The surface covered by this binder ran along the helices of a CsbD-like domain-containing protein from Actinomycetaceae. It was rich in alanine and glycine, punctuated by phenylalanines and lined with lysines. An 88-residue minibinder laid two long helices against it.

Target sequence: MANEFVDKIKEGATEAFDRAKEFGQKAADKAGQLGDAAKEKFEDIKDELTDKDHGDKAEEKASEAGDKAKDAGEKVKDAASDAGDAAKEKFEDIKENLSDNN

Starting binder sequence: SLSPFDREGIRLLNSIQRELGEKARNVIEAADRYISAADNLENASSGRAIEFYIDEMERAIDDVFEALREYFESVDEGRDEFKRFANQ

Structure prediction before any mutation:
């Protein structure tokens, strides 16, 4: 009985850590998409800044990039918050199994 | 009442949970810096300002990736630490 209880705790912990990794990977995927897209647009903006005739065009590209980047940043925040929340739920389940209210 | 084993297990899980929460919050804070720099870039009215906030955003992106790396490392360390506890 004690070995079976310990085995259940080990299984629950494995699942909790797997969930934490799984949600962290979702956040990493969003951050990767953000980074790749942002770097391409930053190079375009930097190129426009080196051309005196295109200064206004660089400002327009920067304004659009900033607006879209804010949206992408919010998606990374949401994914990271979900990673913390999802893992927390599983760890609470394990703590309840360890905690006997008698 | 809780056994000494159960009490130590709860303390360890609390410590692990706090560490993972802190690492996740660091990702959020780096993303906030990225968003703030992006807002400033959207409203930038000079080439110098544009270049400055692009640099800020690039640093914030690097910080997001570093915070994620630390989160994954803490997951692996927590798993190993709890595994050693549970096997004693």
């Amino acid at each position: 009985m004690a070995n079976e209880f310990v085995d259940k705790i080990k299984e629950g912990a494995t699942e909790a850590f797997d969930r934490a990794k799984e949600f962290g990977q979702k956040a990493a995927d969003k951050a990767g998409q953000l980074g790749d897209a942002a770097k391409e647009k930053f190079e375009d903006i930097k190129d426009e800044l080196t051309d005196k005739d295109h200064g206004d065009k660089a400002e327009e590209k920067a304004s659009e990039a900033g607006d879209k980047a804010k949206d992408a940043g919010e998606k990374v925040k949401d994914a990271a918050s979900d990673a913390g929340d999802a893992a927390k739920e599983k760890f609470e389940d394990i703590k309840e199994n360890l905690s006997d209210n008698n | 009442s809780l056994s000494p084993f159960d009490r130590e297990g709860i303390r360890l899980l609390n410590s692990i949970q706090r560490e993972l929460g802190e690492k996740a919050r660091n990702v959020i804070e780096a993303a906030d810096r990225y968003i703030s720099a992006a807002d400033n870039l959207e409203n930038a009215s000079s080439g110098r300002a544009i270049e400055f906030y692009i640099d800020e955003m690039e640093r914030a992106i690097d910080d997001v990736f570093e915070a994620l790396r630390e989160y994954f490392e803490s997951v692996d360390e927590g798993r190993d630490e709890f595994k050693r506890f549970a096997n004693q």

All structures were computed, and the effect of each replacement was inferred from those predictions rather than measured.

## Candidate 1: Y71→L

With Y71→L in the binder's second helix, predicted binding went down sharply. The tyrosine had rested against target A20, G24 and A83 and hydrogen-bonded to the backbone of A20. The variant could not be placed reliably, perhaps because leucine has neither the reach nor the hydroxyl for that site.

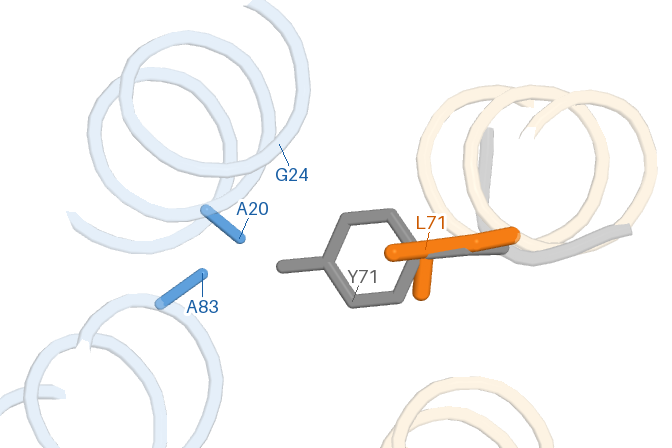
Y71→L beside target A20, G24 and A83, with the old side chain gray, the new one orange and target residues blue. The close-ups each come from a single predicted structure, whose polar contacts are dashed; only those that persist from model to model count as bonds in the text.

## Candidate 2: Q17→F

With Q17→F in the first helix, modelled affinity stayed about where it was. The glutamine had touched target F91 and hydrogen-bonded to E92 and K95. The ring kept F91 and traded those bonds for contact with target A16, F17 and A87. Nonpolar burial may have offset the lost bonds, and the starting design remained the current lead.

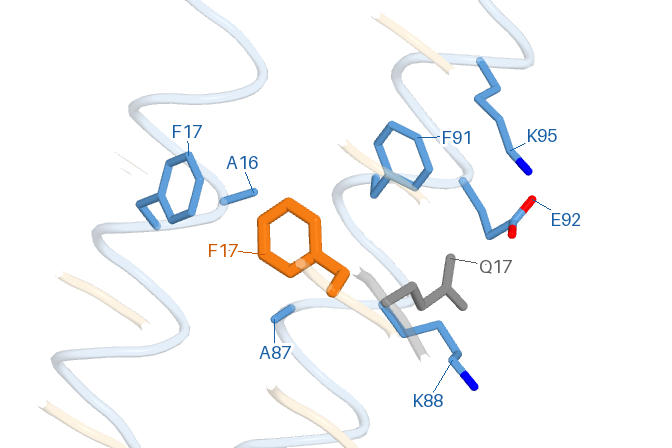
Q17→F with target A16, F17, A87, F91, E92 and K95.

## Candidate 3: G78→Y

The prediction placed G78→Y far below the current lead. This second-helix glycine had only grazed target F17. No dependable complex emerged, but a tyrosine probably needed more room than the position offered.

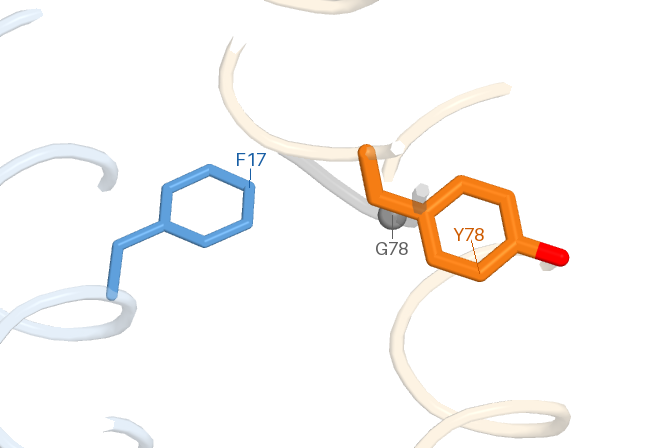
G78→Y next to target F17.

## Candidate 4: F72→D

The F72→D variant's engagement with the target was predicted to remain steady. From the second helix, the ring had covered target K21, G24, Q25 and A28. Aspartate kept only K21 but formed a salt bridge with it, which may have compensated. The replacement was not carried forward.

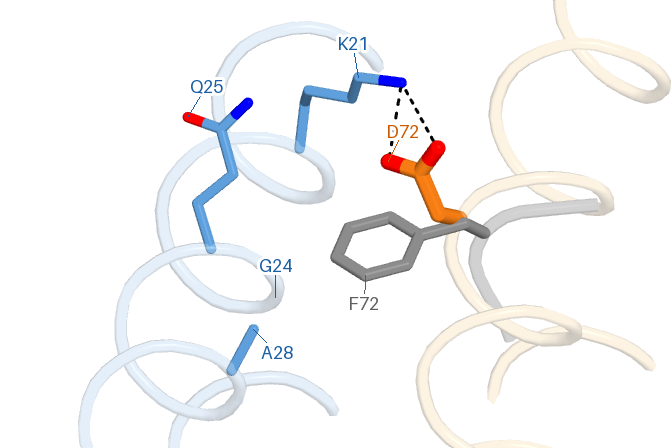
F72→D with target K21, G24, Q25 and A28.

## Candidate 5: E42→R, F65→I and R79→K

Computed binding went down when E42→R, F65→I and R79→K were combined. In the first helix, E42 had hydrogen-bonded through backbone to target S63 and formed a salt bridge with K70, though it also sat near the acidic D67. In the second, F65 had covered target A31 and G32, and R79 had leaned on target F17. Charge reversal beside K70 or the loss of the flat ring could have hurt, but the model was too uncertain to assign blame.

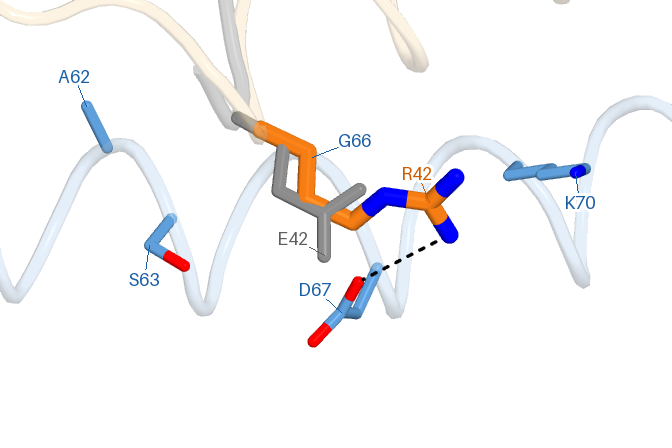
E42→R with target S63, G66, D67 and K70.

## Candidate 6: M57→Y

With M57→Y, expected affinity fell steeply. The second-helix methionine had lain against target F42. The variant had no trustworthy placement, so I can only infer that a rigid, polar-tipped ring fitted poorly where a flexible chain had been.

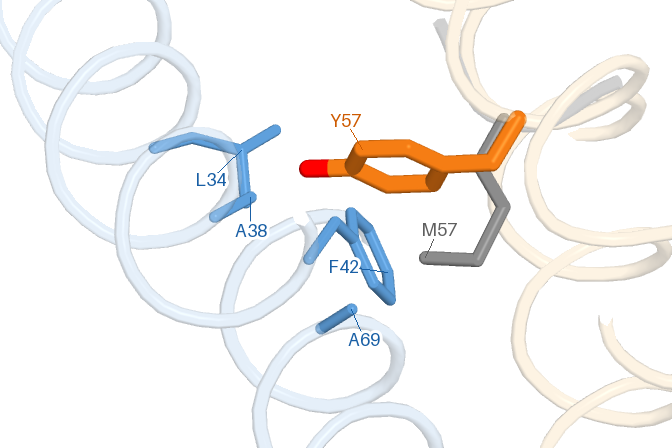
M57→Y among target L34, A38, F42 and A69.

## Candidate 7: A38→L

A38→L ranked far below the current lead in the calculation. The first-helix alanine had nestled against target G66, A69 and K70. Small residues let helices approach closely, and leucine plausibly wedged them apart, although its own arrangement was unresolved.

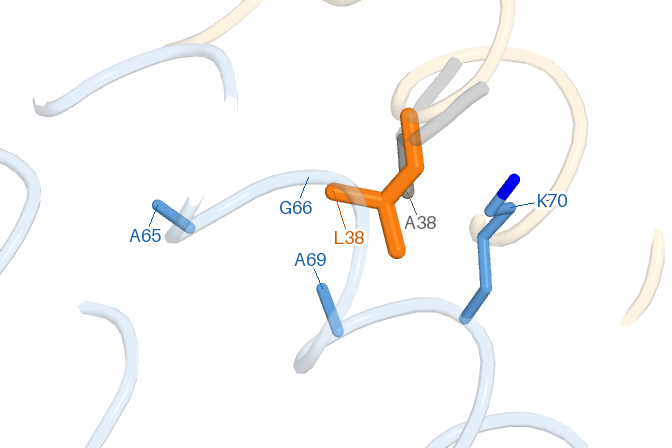
A38→L laid onto the earlier design's pose, with target A65, G66, A69 and K70.

## Candidate 8: Y34→V, A38→S and F72→Y

With Y34→V, A38→S and F72→Y, modelled engagement faded badly, leaving no convincing complex. Binder Y34 had spanned target L34, A69 and G73, a long reach for valine. Serine added polarity at the snug site facing target G66, and tyrosine added a hydroxyl to the ring that had covered target G24. Since position 72 had tolerated aspartate, I suspect the first-helix replacements, but neither was tested alone.

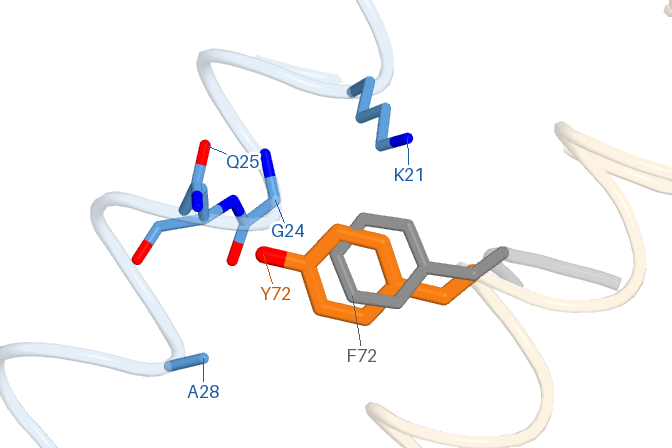
F72→Y with target K21, G24, Q25 and A28.

## Candidate 9: A24→M

Predicted binding went up with A24→M, and this became the current lead. The first-helix alanine had scarcely reached target A80 and G84, whereas methionine settled against A80 and A83. Its long, flexible side chain apparently filled spare room over those small residues. Elsewhere, binder D6 picked up target F5, and binder L2 left target S99.

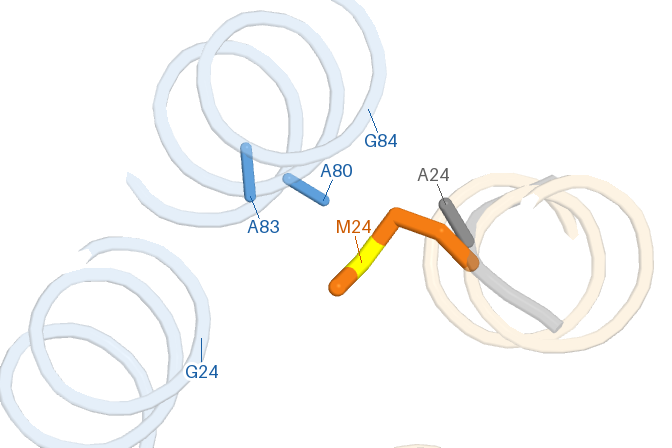
A24→M with target G24, A80, A83 and G84.

## Candidate 10: D6→V

With D6→V added, computed affinity rose, and the replacement was kept. Early in the first helix, aspartate had touched target F5 and L98; valine held L98 and reached N102 instead. Removing a charge from beside a leucine probably helped. Binder R79 also gained a hydrogen bond to the backbone of target F17.

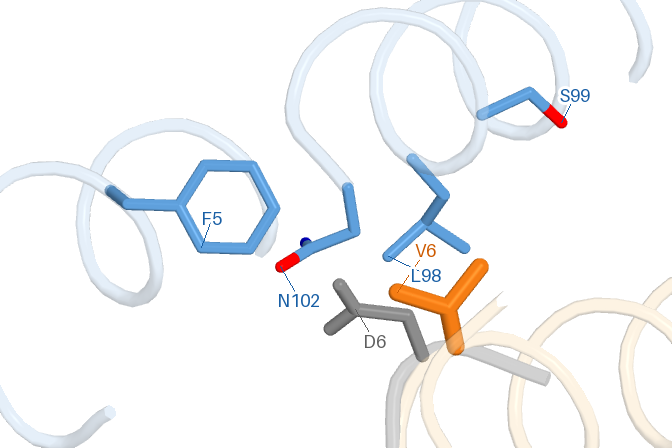
D6→V with target F5, L98, S99 and N102.

## Candidate 11: V6→Q, V64→I and K83→L

The prediction put V6→Q, V64→I and K83→L together above the current lead, and all were carried forward with M24. Glutamine, also uncharged, exchanged valine's packing for a hydrogen bond to the backbone of target L98. In the second helix, I64 only brushed target A31 and V76, as valine had. L83 lay against target K10, where the like-charged lysine had made no lasting contact.

Binder L2 regained target S99, while binder R79 lost its polar links to target F17 and D18. Positions 6 and 83 looked the likelier contributors, but no replacement was isolated.

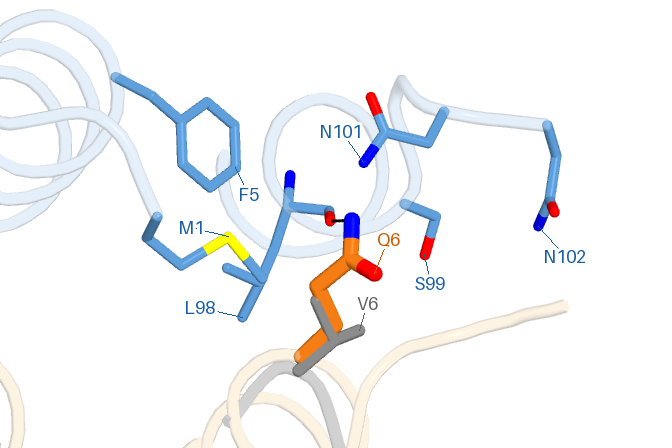
V6→Q with target F5, L98, S99 and N102.

## Candidate 12: L2→V

The L2→V variant's engagement was expected to hold steady. Leucine, in the binder's N-terminal loop, had touched target S99, while valine found no stable partner. That contact seemed to matter little, and the current lead kept leucine.

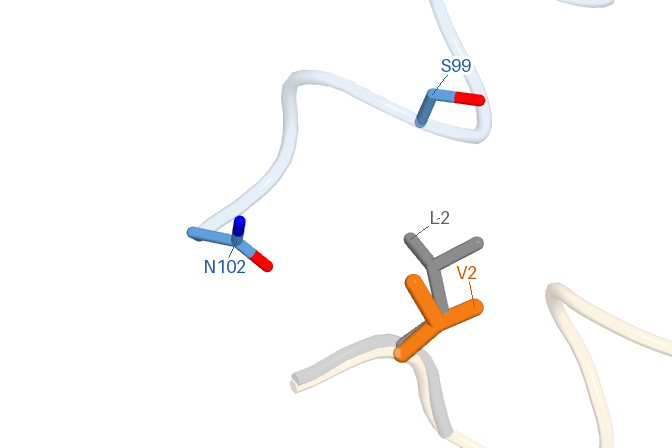
L2→V near target S99 and N102.

## Candidate 13: Q6→Y, E58→F and F82→I

Modelled binding went far down with Q6→Y, E58→F and F82→I. Y6 gave up the backbone bond to target L98, though it touched target F5 and L98 and hydrogen-bonded to S99. F58, in the second helix, kept target F42 and added K39 but lost the salt bridge to K46. Further along, I82 retained target A13 and F17 but no longer reached I9. These shifts did not clearly explain so large a drop or single out a culprit.

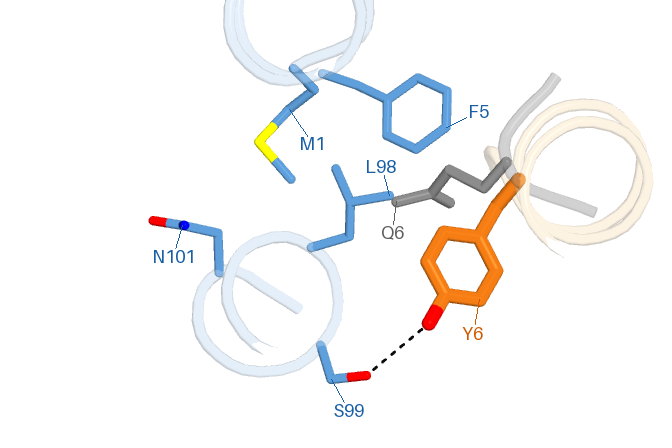
Q6→Y with target F5, L98 and S99.

## Candidate 14: L83→I

With L83→I, predicted affinity stayed roughly where it was. Both isomers rested against target K10, whose aliphatic stem seemed indifferent to their branching. The current lead retained leucine.

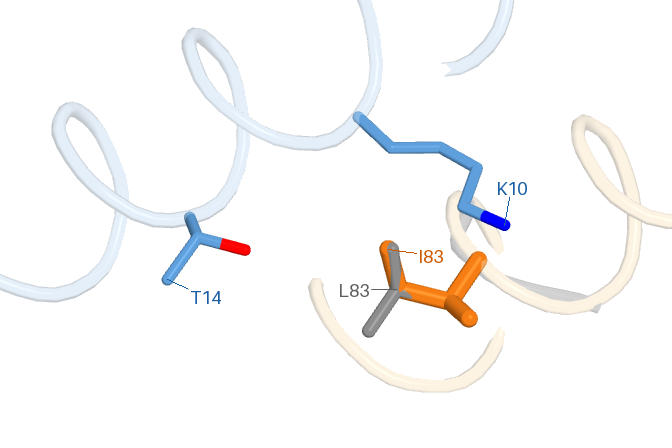
L83→I beside target K10 and T14.

## Candidate 15: E58→W

E58→W was computed to be about level with the current lead and was not kept. Like the earlier phenylalanine, tryptophan met target K39 and F42 at the expense of the K46 salt bridge. Broader packing may have repaid that loss, which hints that candidate 13 suffered from its other replacements or from their combination.

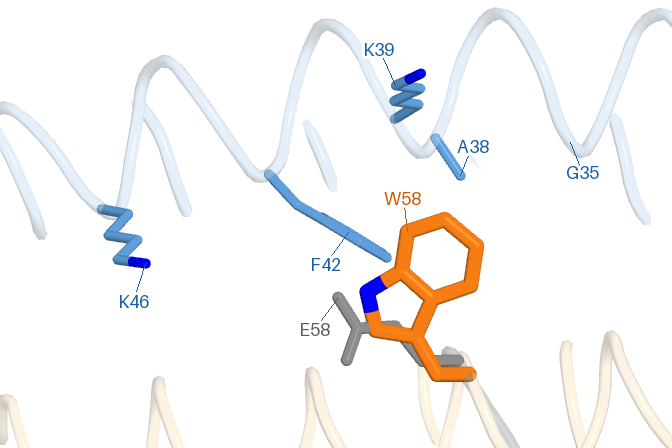
E58→W with target K39, F42 and K46.

## Candidate 16: I61→Y

The I61→Y variant's modelled engagement remained much the same. The second-helix isoleucine had contacted target L34, and tyrosine extended this to G35. Meanwhile binder E58 lost its salt bridge to target K46, and binder F65 slipped off target G32. Gains and losses perhaps cancelled, and isoleucine stayed.

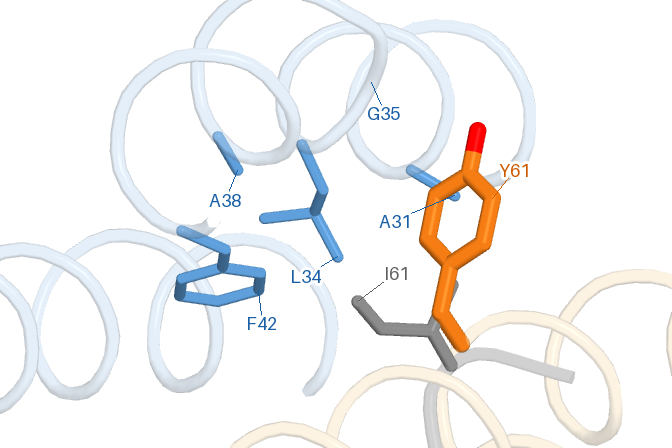
I61→Y with target A31, L34, G35, A38 and F42.

## The best design and what the target favored

Candidate 11 was the best overall, with predicted binding far above the start. Its net replacements were D6→Q, A24→M, V64→I and K83→L.

Final binder sequence: SLSPFQREGIRLLNSIQRELGEKMRNVIEAADRYISAADNLENASSGRAIEFYIDEMERAIDDIFEALREYFESVDEGRDEFLRFANQ

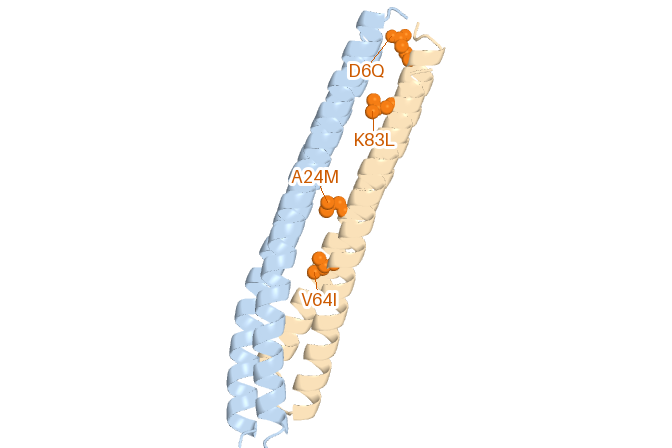
The final complex, with the target pale blue, the binder pale orange and side chains that differ from the start as orange spheres.

The predictions favored side chains sized to the room left by the target's alanines and glycines. On the binder, that meant a long, hydrogen-bonding tyrosine at 71, flexible methionines at 24 and 57, and very small residues at 38 and 78. Position 6 did better with uncharged valine than with aspartate, and the best combination paired glutamine there with an aliphatic residue at 83. Binder Y34, E42, F65, R79 and F82 seemed worth keeping, though they were changed only in groups.

Positions 2, 17, 58, 61 and 72 each accepted a replacement without predicted gain, so extra aromatic surface was not enough by itself. The changes to avoid, on this computed evidence, were added bulk at 38 or 78, a rigid ring at 57, and a shorter, purely aliphatic side chain at 71.